Biochemist: What are the two sequences?

Structural biologist: The target, a metallopeptidase domain-containing protein from the TACK group: MNEDLRFKALIVHLILNGRVEGALRQLSEHYKVLAPKIKVGMPKGHIKNVACYVRKTRTIHFSKREALTNPIVVLHEFYHHLRAMTDKHGGIEKNANKFAESFLKAYKKFCQLLDYDM

The starting nanobody: QVQLVESGGGVVQPGRSLRLSCAASGSTSSILKVGWYRQAPGKQRELVASIIILFGLPNYADSVKGRFTISRDNSKNTMYLQMNSLKPEDTAVYYCYAKRALRRSSNDDEADNYWGQGTQVTVSS

Computed backbone of the complex, before any changes:
């Protein structure tokens, strides 16, 4: 099995099961960056967003606790953290979505392999 | 190729315990799920317990919850089923089972299933 597939599937599993801090630690170890902080509560000017990343504090803010178990939301904001930490290329919203989607695709594939004979 | 060899079966009295072992050899690095099935005479093979390796979470049939425990020793490529408080209805041939990812082509993975030969467990007075 592709090791990239396993890694991405594990991350999604952790987030879905309420272990977002563990997921962020493993993501940060994998991409060799400092782990971001997390906080429930939006900063001023971001009250309408589900989540955001604040570069100055290296913190992912979530509007409510339910967002902590949403892999799309978590991975989207981690992408912005990753870009900020690695001084690399286009961190547009499209790229953040593609990053997050690649993890969900891996999770779906892994689950399909498990269900082959179920 | 994966080979699975069970051991630890036998004849025991009700209320006693047995521990089954399943040693895996061959191409074990891509195993996705391992577990135990059992088949009593005249009945279909049924799931007893399983673990999805990556997630580390066991799953148990309702009839064995609280009595049986599945575990692994990754360093020995060995899986165990601890069977406590055995009942006559646990009498069956117990099969070790593994699901492994296989590379069918350069772009695709498939899953394949491997079974042990089985080990008899008999619970009787």
């Amino acid at each position: 099995m592709n090791e990239d597939l396993r890694f991405k599937a594990l991350i999604v599993h952790l987030i879905l099961n309420g272990r977002v801090e563990g997921a962020l630690r493993q993501l940060s170890e994998h991409y060799k960056v400092l782990a971001p902080k997390i906080k429930v509560g939006m900063p001023k000017g971001h009250i309408k967003n589900v989540a955001c990343y604040v570069r100055k504090t290296r913190t992912i803010h979530f509007s409510k606790r339910e967002a902590l178990t949403n892999p799309i939301v978590v991975l989207h904001e981690f992408y912005h953290h990753l870009r900020a930490m690695t001084d690399k290329h286009g961190g547009i919203e499209k790229n953040a979505n593609k990053f997050a989607e690649s993890f969900l695709k891996a999770y779906k594939k892994f689950c399909q392999l498990l269900d082959y004979d179920m | 190729q994966v080979q699975l060899v069970e051991s630890g079966g036998g004849v025991v009295q009700p209320g006693r315990s047995l521990r089954l072992s399943c040693a895996a050899s061959g191409s074990t690095s891509s195993i996705l799920k391992v577990g135990w099935y059992r088949q009593a005479p005249g009945k279909q093979r049924e799931l007893v317990a399983s673990i999805i390796i990556l997630f580390g979470l066991p799953n148990y049939a309702d009839s064995v919850k609280g009595r049986f425990t599945i575990s692994r020793d990754n360093s020995k490529n060995t899986m165990y089923l601890q069977m406590n408080s055995l009942k006559p209805e646990d009498t069956a041939v117990y099969y070790c089972y593994a699901k492994r990812a296989l590379r069918r082509s350069s772009n695709d993975d498939e899953a394949d299933n491997y079974w042990g030969q089985g080990t008899q467990v008999t619970v009787s007075s």

Both chains are numbered sequentially, with no antibody scheme. All structures and outcomes here are computed, and none is measured.

Biochemist: Where does the nanobody sit?

Structural biologist: Across helical residues near both ends of the target's sequence, including R6, L10, H13, F110, L113 and L114, and the loop residues beside them. Binder L32 in CDR1 and I52, L54 and F55 in CDR2 converge on target F110. In CDR3, K99 forms a salt bridge with target D117, and N113 hydrogen-bonds to it.

Biochemist: What does S29G do in CDR1?

Structural biologist: It is predicted to be neutral, so the starting design remains the incumbent. Position 29 hydrogen-bonds to target R6 through its backbone, which glycine does just as serine did.

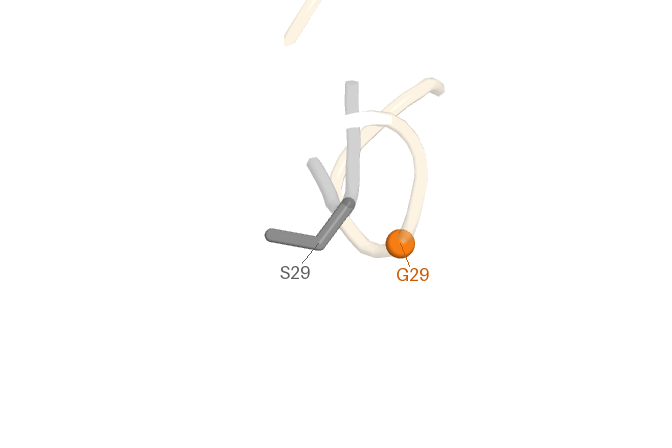
S29G is shown with no target residue close enough to draw; close-ups have the old side chain in gray, the new in orange and target residues in blue. These views use one predicted model apiece and draw its polar contacts as dashes; the text goes by what most predictions agree on, which may be fewer bonds.

Biochemist: And S30V, next door?

Structural biologist: That variant is inferior by the score. Serine only grazes target R6, yet with valine the nanobody cannot be placed reliably. A branched, nonpolar side chain may suit this spot poorly.

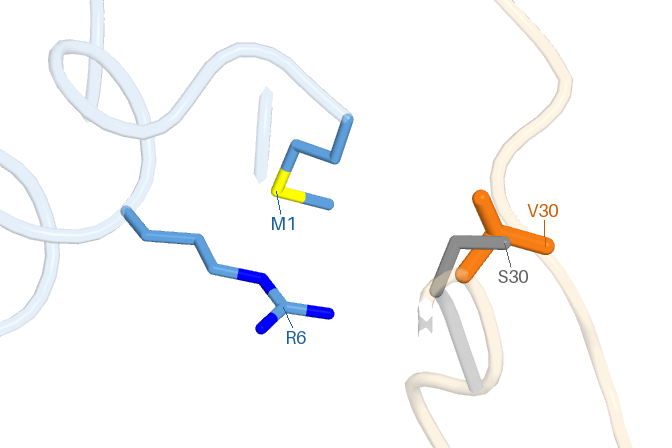
S30V is laid onto the earlier design's pose, beside target M1 and R6.

Biochemist: What about I52V in CDR2?

Structural biologist: The edit is predicted to be deleterious. Isoleucine rests against target F110 and L114, while the valine variant has no dependable pose. Removing one methyl group may leave that hydrophobic patch underfilled.

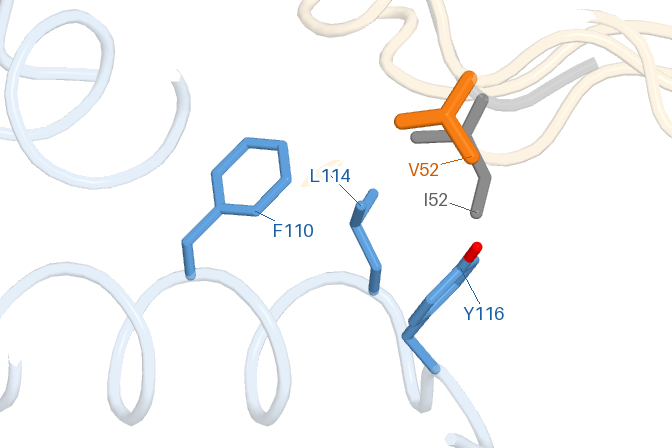
I52V is shown with target F110, L114 and Y116.

Biochemist: How does K33Y fare in CDR1?

Structural biologist: It is inferior by the score. Lysine just brushes target L114, and with tyrosine the binding mode becomes uncertain. The rigid ring may be hard to accommodate.

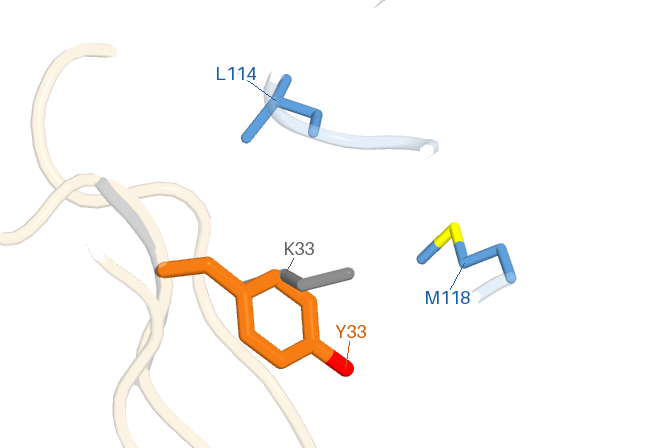
K33Y is laid onto the earlier design's pose, near target L114 and M118.

Biochemist: Suppose F55H in CDR2 comes with K99V and A101V in CDR3?

Structural biologist: Together they are predicted to be deleterious. F55 lay against target H13 and F110, K99 against L114 with its salt bridge to D117, and A101 against M1. The variant has no trustworthy pose, and the blame cannot be divided.

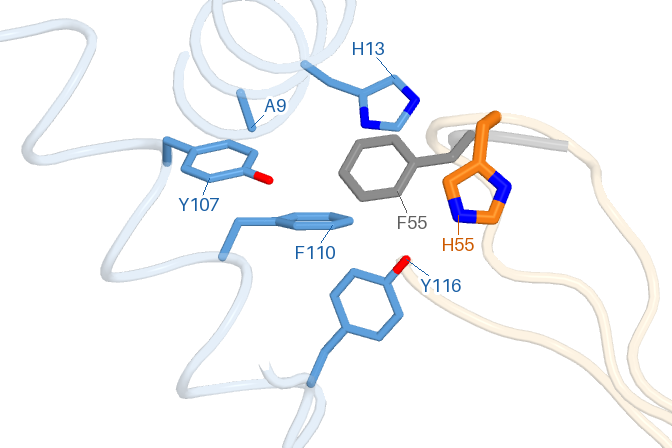
F55H is shown with target A9, H13, Y107, F110 and Y116.

Biochemist: What happens with S30P and L54P?

Structural biologist: By the score, the pair is inferior. S30 had little contact, but L54 nestled against target R6, L10 and F110. With the prolines, placement is unreliable; either could distort its loop.

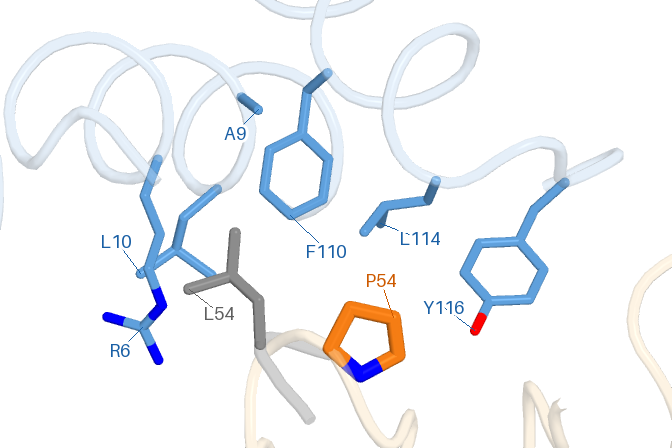
L54P is shown with target residues including R6, L10 and F110.

Biochemist: And L54Q alone?

Structural biologist: It is predicted to be deleterious, leaving the starting design as incumbent. No clear pose emerges. Glutamine's polar amide is probably a poor substitute for leucine against target L10 and F110.

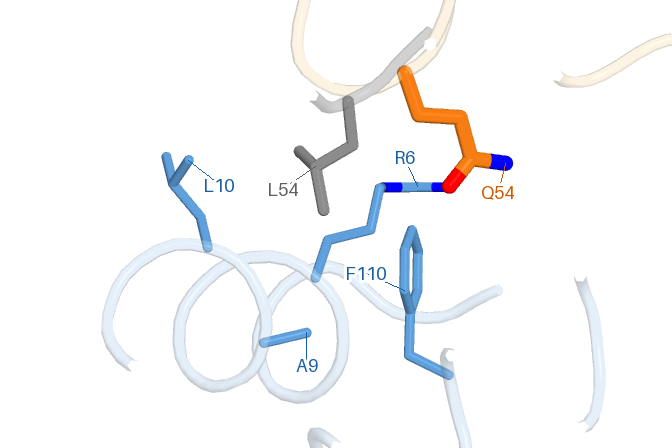
L54Q is shown with target R6, A9, L10 and F110.

Biochemist: What does D109L do in CDR3?

Structural biologist: It is predicted to be beneficial and gives a new incumbent. Aspartate only skimmed target M1, K109 and L113, whereas leucine settles against N2, L5 and L113. Replacing a charge with hydrocarbon plausibly suits those target leucines. Elsewhere, binder K33 gains a hydrogen bond to the backbone of target L114, and binder I52 and F55 reach target Y116.

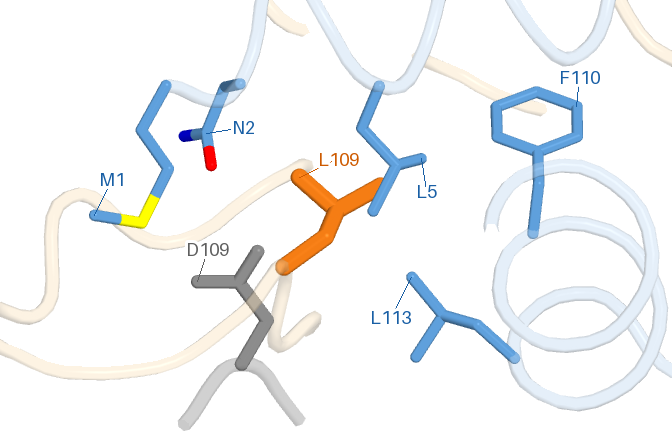
D109L is shown with target M1, N2, L5, F110 and L113.

Biochemist: What about K99R with D112V, both in CDR3?

Structural biologist: The variant is superior by the score, so both edits carry forward. Arginine keeps lysine's contact with target L114 and adds hydrogen bonds to the backbone of L113 and L114, as its guanidinium group is well equipped to do. Position 112 has no lasting contact either way. That points to arginine, though neither edit is isolated. Nearby packing shifts too, with binder F55 gaining target L10 and I52 losing F110 and Y116.

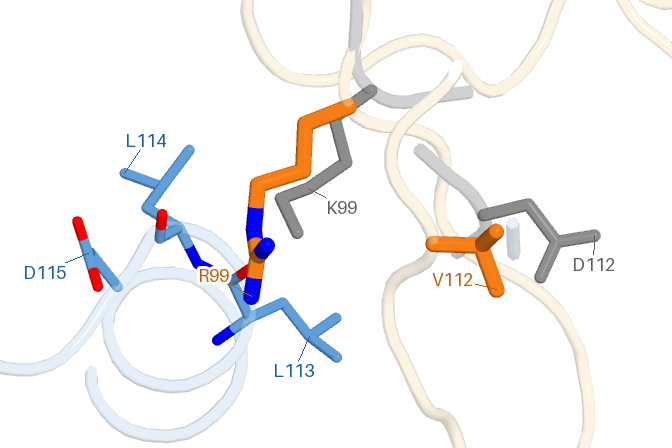
K99R and D112V are shown with target L113, L114 and D115.

Biochemist: Back in CDR1, how do S30N and L32I fare?

Structural biologist: They are predicted to be neutral together, and the incumbent stays. Where serine grazed target M1, asparagine lies against it and hydrogen-bonds to its backbone. Isoleucine retains target M1, F110 and L113 and adds L114. However, binder K33 and R99 lose their bonds to the backbone of target L114 and L113, respectively, perhaps cancelling the gains.

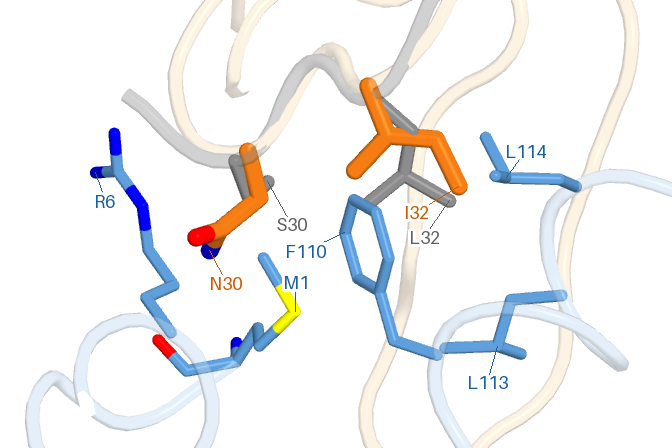
L32I and S30N are shown with target M1, R6, F110, L113 and L114.

Biochemist: And S30N paired with N107D in CDR3?

Structural biologist: This pairing is superior by the score and becomes the incumbent. N30 makes the same contacts with target M1 and also hydrogen-bonds to R6. Position 107 goes from brushing target K109 to no stable contact, and binder R99 loses its bond to the backbone of target L114. The asparagine's amide is the likelier contributor, but N107D could act indirectly.

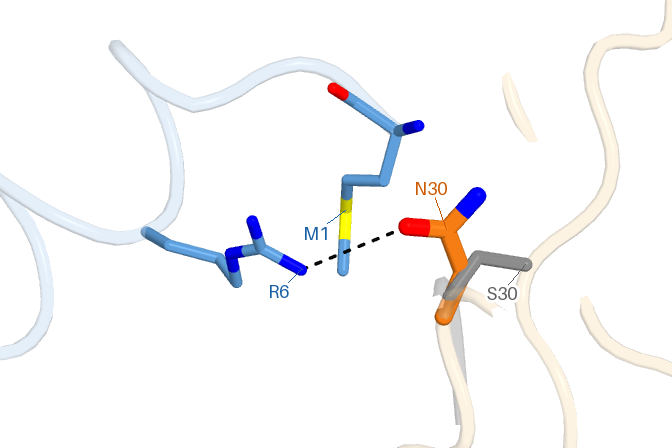
S30N is shown with target M1 and R6.

Biochemist: What comes of N30D with R99S?

Structural biologist: They are predicted to be strongly deleterious. Aspartate loses asparagine's hydrogen bonds to target M1 and R6, and its side chain cannot donate one. Serine bonds to target D117 but gives up arginine's hold on L113 and L114. Binder K33 also loses its bond to the target backbone. Either edit could be responsible.

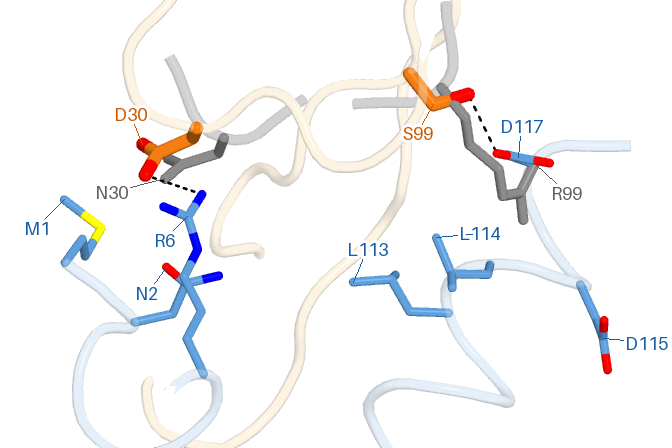
R99S and N30D are shown with target residues including M1, R6, L113, L114 and D117.

Biochemist: What about R104T in CDR3?

Structural biologist: The score is essentially unchanged, and the edit is not kept. Neither side chain engages the target consistently, although binder L109 gains a backbone hydrogen bond to target K109.

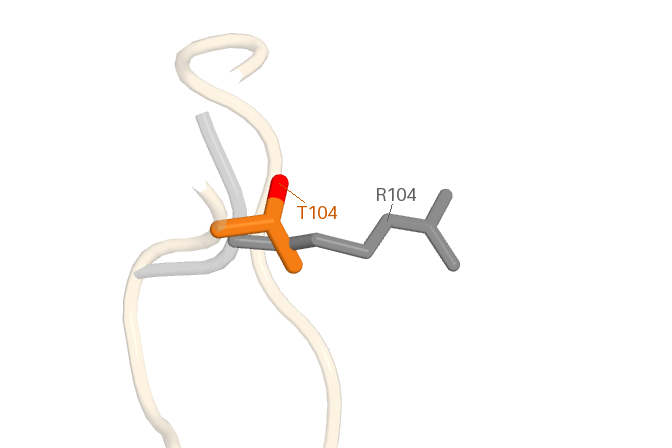
R104T is shown with no target residue close enough to draw.

Biochemist: How do L32I, I52R and L54I fare together?

Structural biologist: That variant is far inferior by the score. Position 32 trades target M1 for L114. Arginine at 52 keeps target L114 but loses Y116, isoleucine at 54 loses target L10, and binder F55 slips off target F110. A charge and a reshaped side chain may disrupt CDR2's hydrophobic packing, though their effects are not separated.

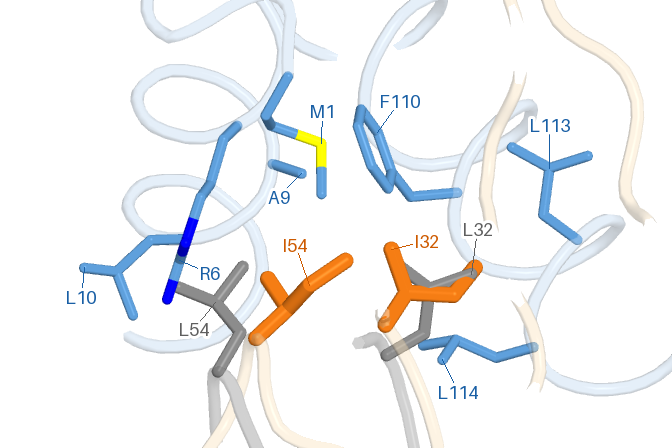
L32I and L54I are shown with target residues including M1, R6, L10, F110 and L114.

Biochemist: And L32I with K33I, plus E110I in CDR3?

Structural biologist: This set is predicted to be beneficial, and all three enter the incumbent. Position 32 again trades target M1 for L114. I33 packs against target L114 where lysine bonded to its backbone. Glutamate at 110 hardly met target L113, while isoleucine rests on Y116, joined by binder A111. Binder I52 regains target F110, though N30 loses its bond to M1. Broader hydrophobic coverage may explain the gain, but no edit earns individual credit.

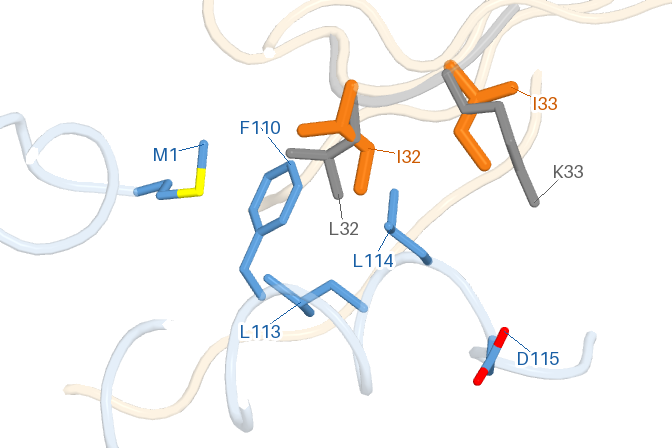
L32I and K33I are shown with target M1, F110, L113, L114 and D115.

Biochemist: What do L102V and N113D do in CDR3?

Structural biologist: By the score, they are far inferior. Position 102 has no persistent contact before or after. Binder N113 now lies against target M118, and aspartate loses that contact. Binder N30 also loses its bond to target R6, and binder L109 its packing against target K109.

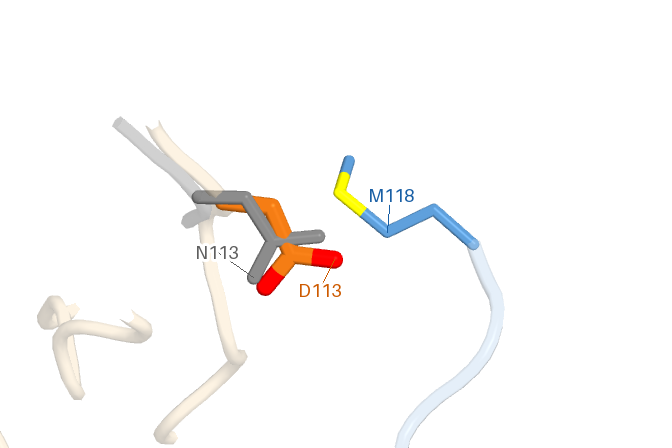
N113D is shown with target M118.

Biochemist: What about N30Y, A111P and N113Q?

Structural biologist: The combination is predicted to be deleterious. Tyrosine leans on target N2 and R6 without asparagine's hydrogen bond. Proline keeps target Y116 and adds L113, glutamine moves from M118 to Y116, and binder I110 loses target Y116. The new contacts apparently fail to compensate.

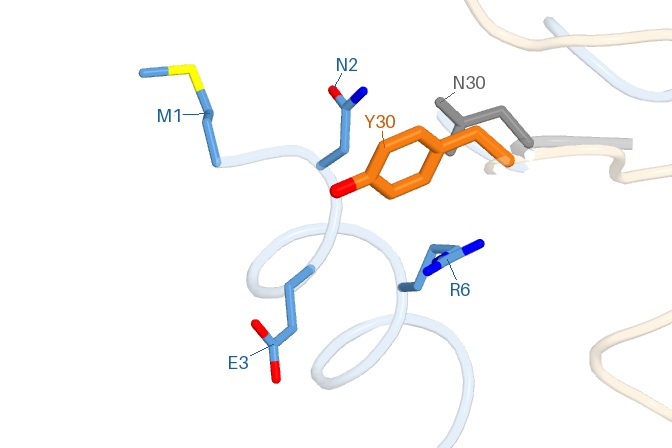
N30Y is shown with target M1, N2, E3 and R6.

Biochemist: And N113D alone?

Structural biologist: It is inferior by the score, though less so than with L102V, which suggests both contributed to that drop. Contact with target M118 again disappears. A negative charge may be unwelcome near the target's acidic tail.

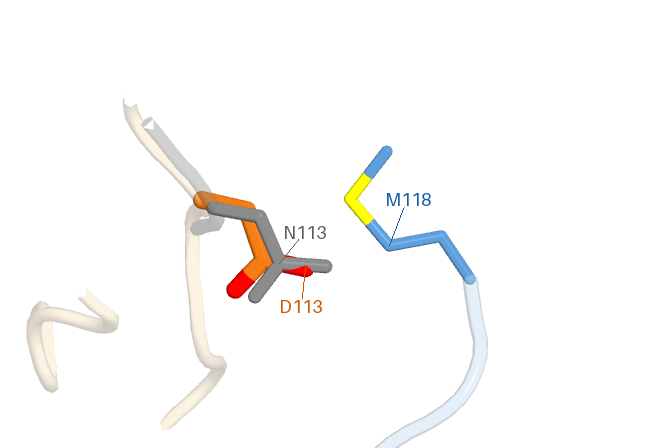
N113D is shown with target M118.

Biochemist: Which design is best overall?

Structural biologist: The incumbent carrying S30N, L32I, K33I, K99R, N107D, D109L, E110I and D112V. It is far superior to the start by the score, although its predicted interface is only moderately confident.

Its sequence is: QVQLVESGGGVVQPGRSLRLSCAASGSTSNIIIVGWYRQAPGKQRELVASIIILFGLPNYADSVKGRFTISRDNSKNTMYLQMNSLKPEDTAVYYCYARRALRRSSDDLIAVNYWGQGTQVTVSS

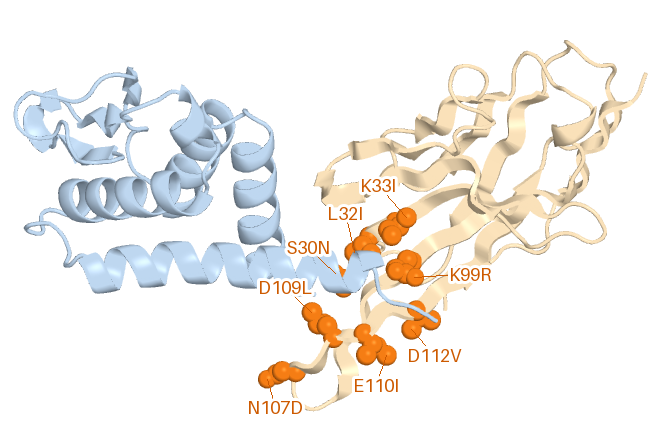
The final complex has the target in pale blue, the binder in pale orange and side chains that differ from the start as orange spheres.

Biochemist: So what does this target want from a binder?

Structural biologist: The predictions favor broad hydrophobic coverage with polar contacts at its edges. Binder I32, I33, I52, L54 and F55 together cover target L10, F110, L113 and L114. In CDR3, leucine at 109 meets target L113, while I110 and A111 meet target Y116. The favored polar residues are asparagine at 30, bonding to target R6; arginine at 99, bonding to the backbone of target L113, L114 and Y116; and asparagine at 113, against target M118. Several arrived in combinations, so their individual worth is uncertain.

The predictions disfavor valine at binder position 30 or 52, tyrosine at 33, glutamine at 54 and aspartate at 113. With less certainty, they also argue against putting charge into the CDR2 cluster or stripping the hydrogen-bonding side chains from 30 and 99.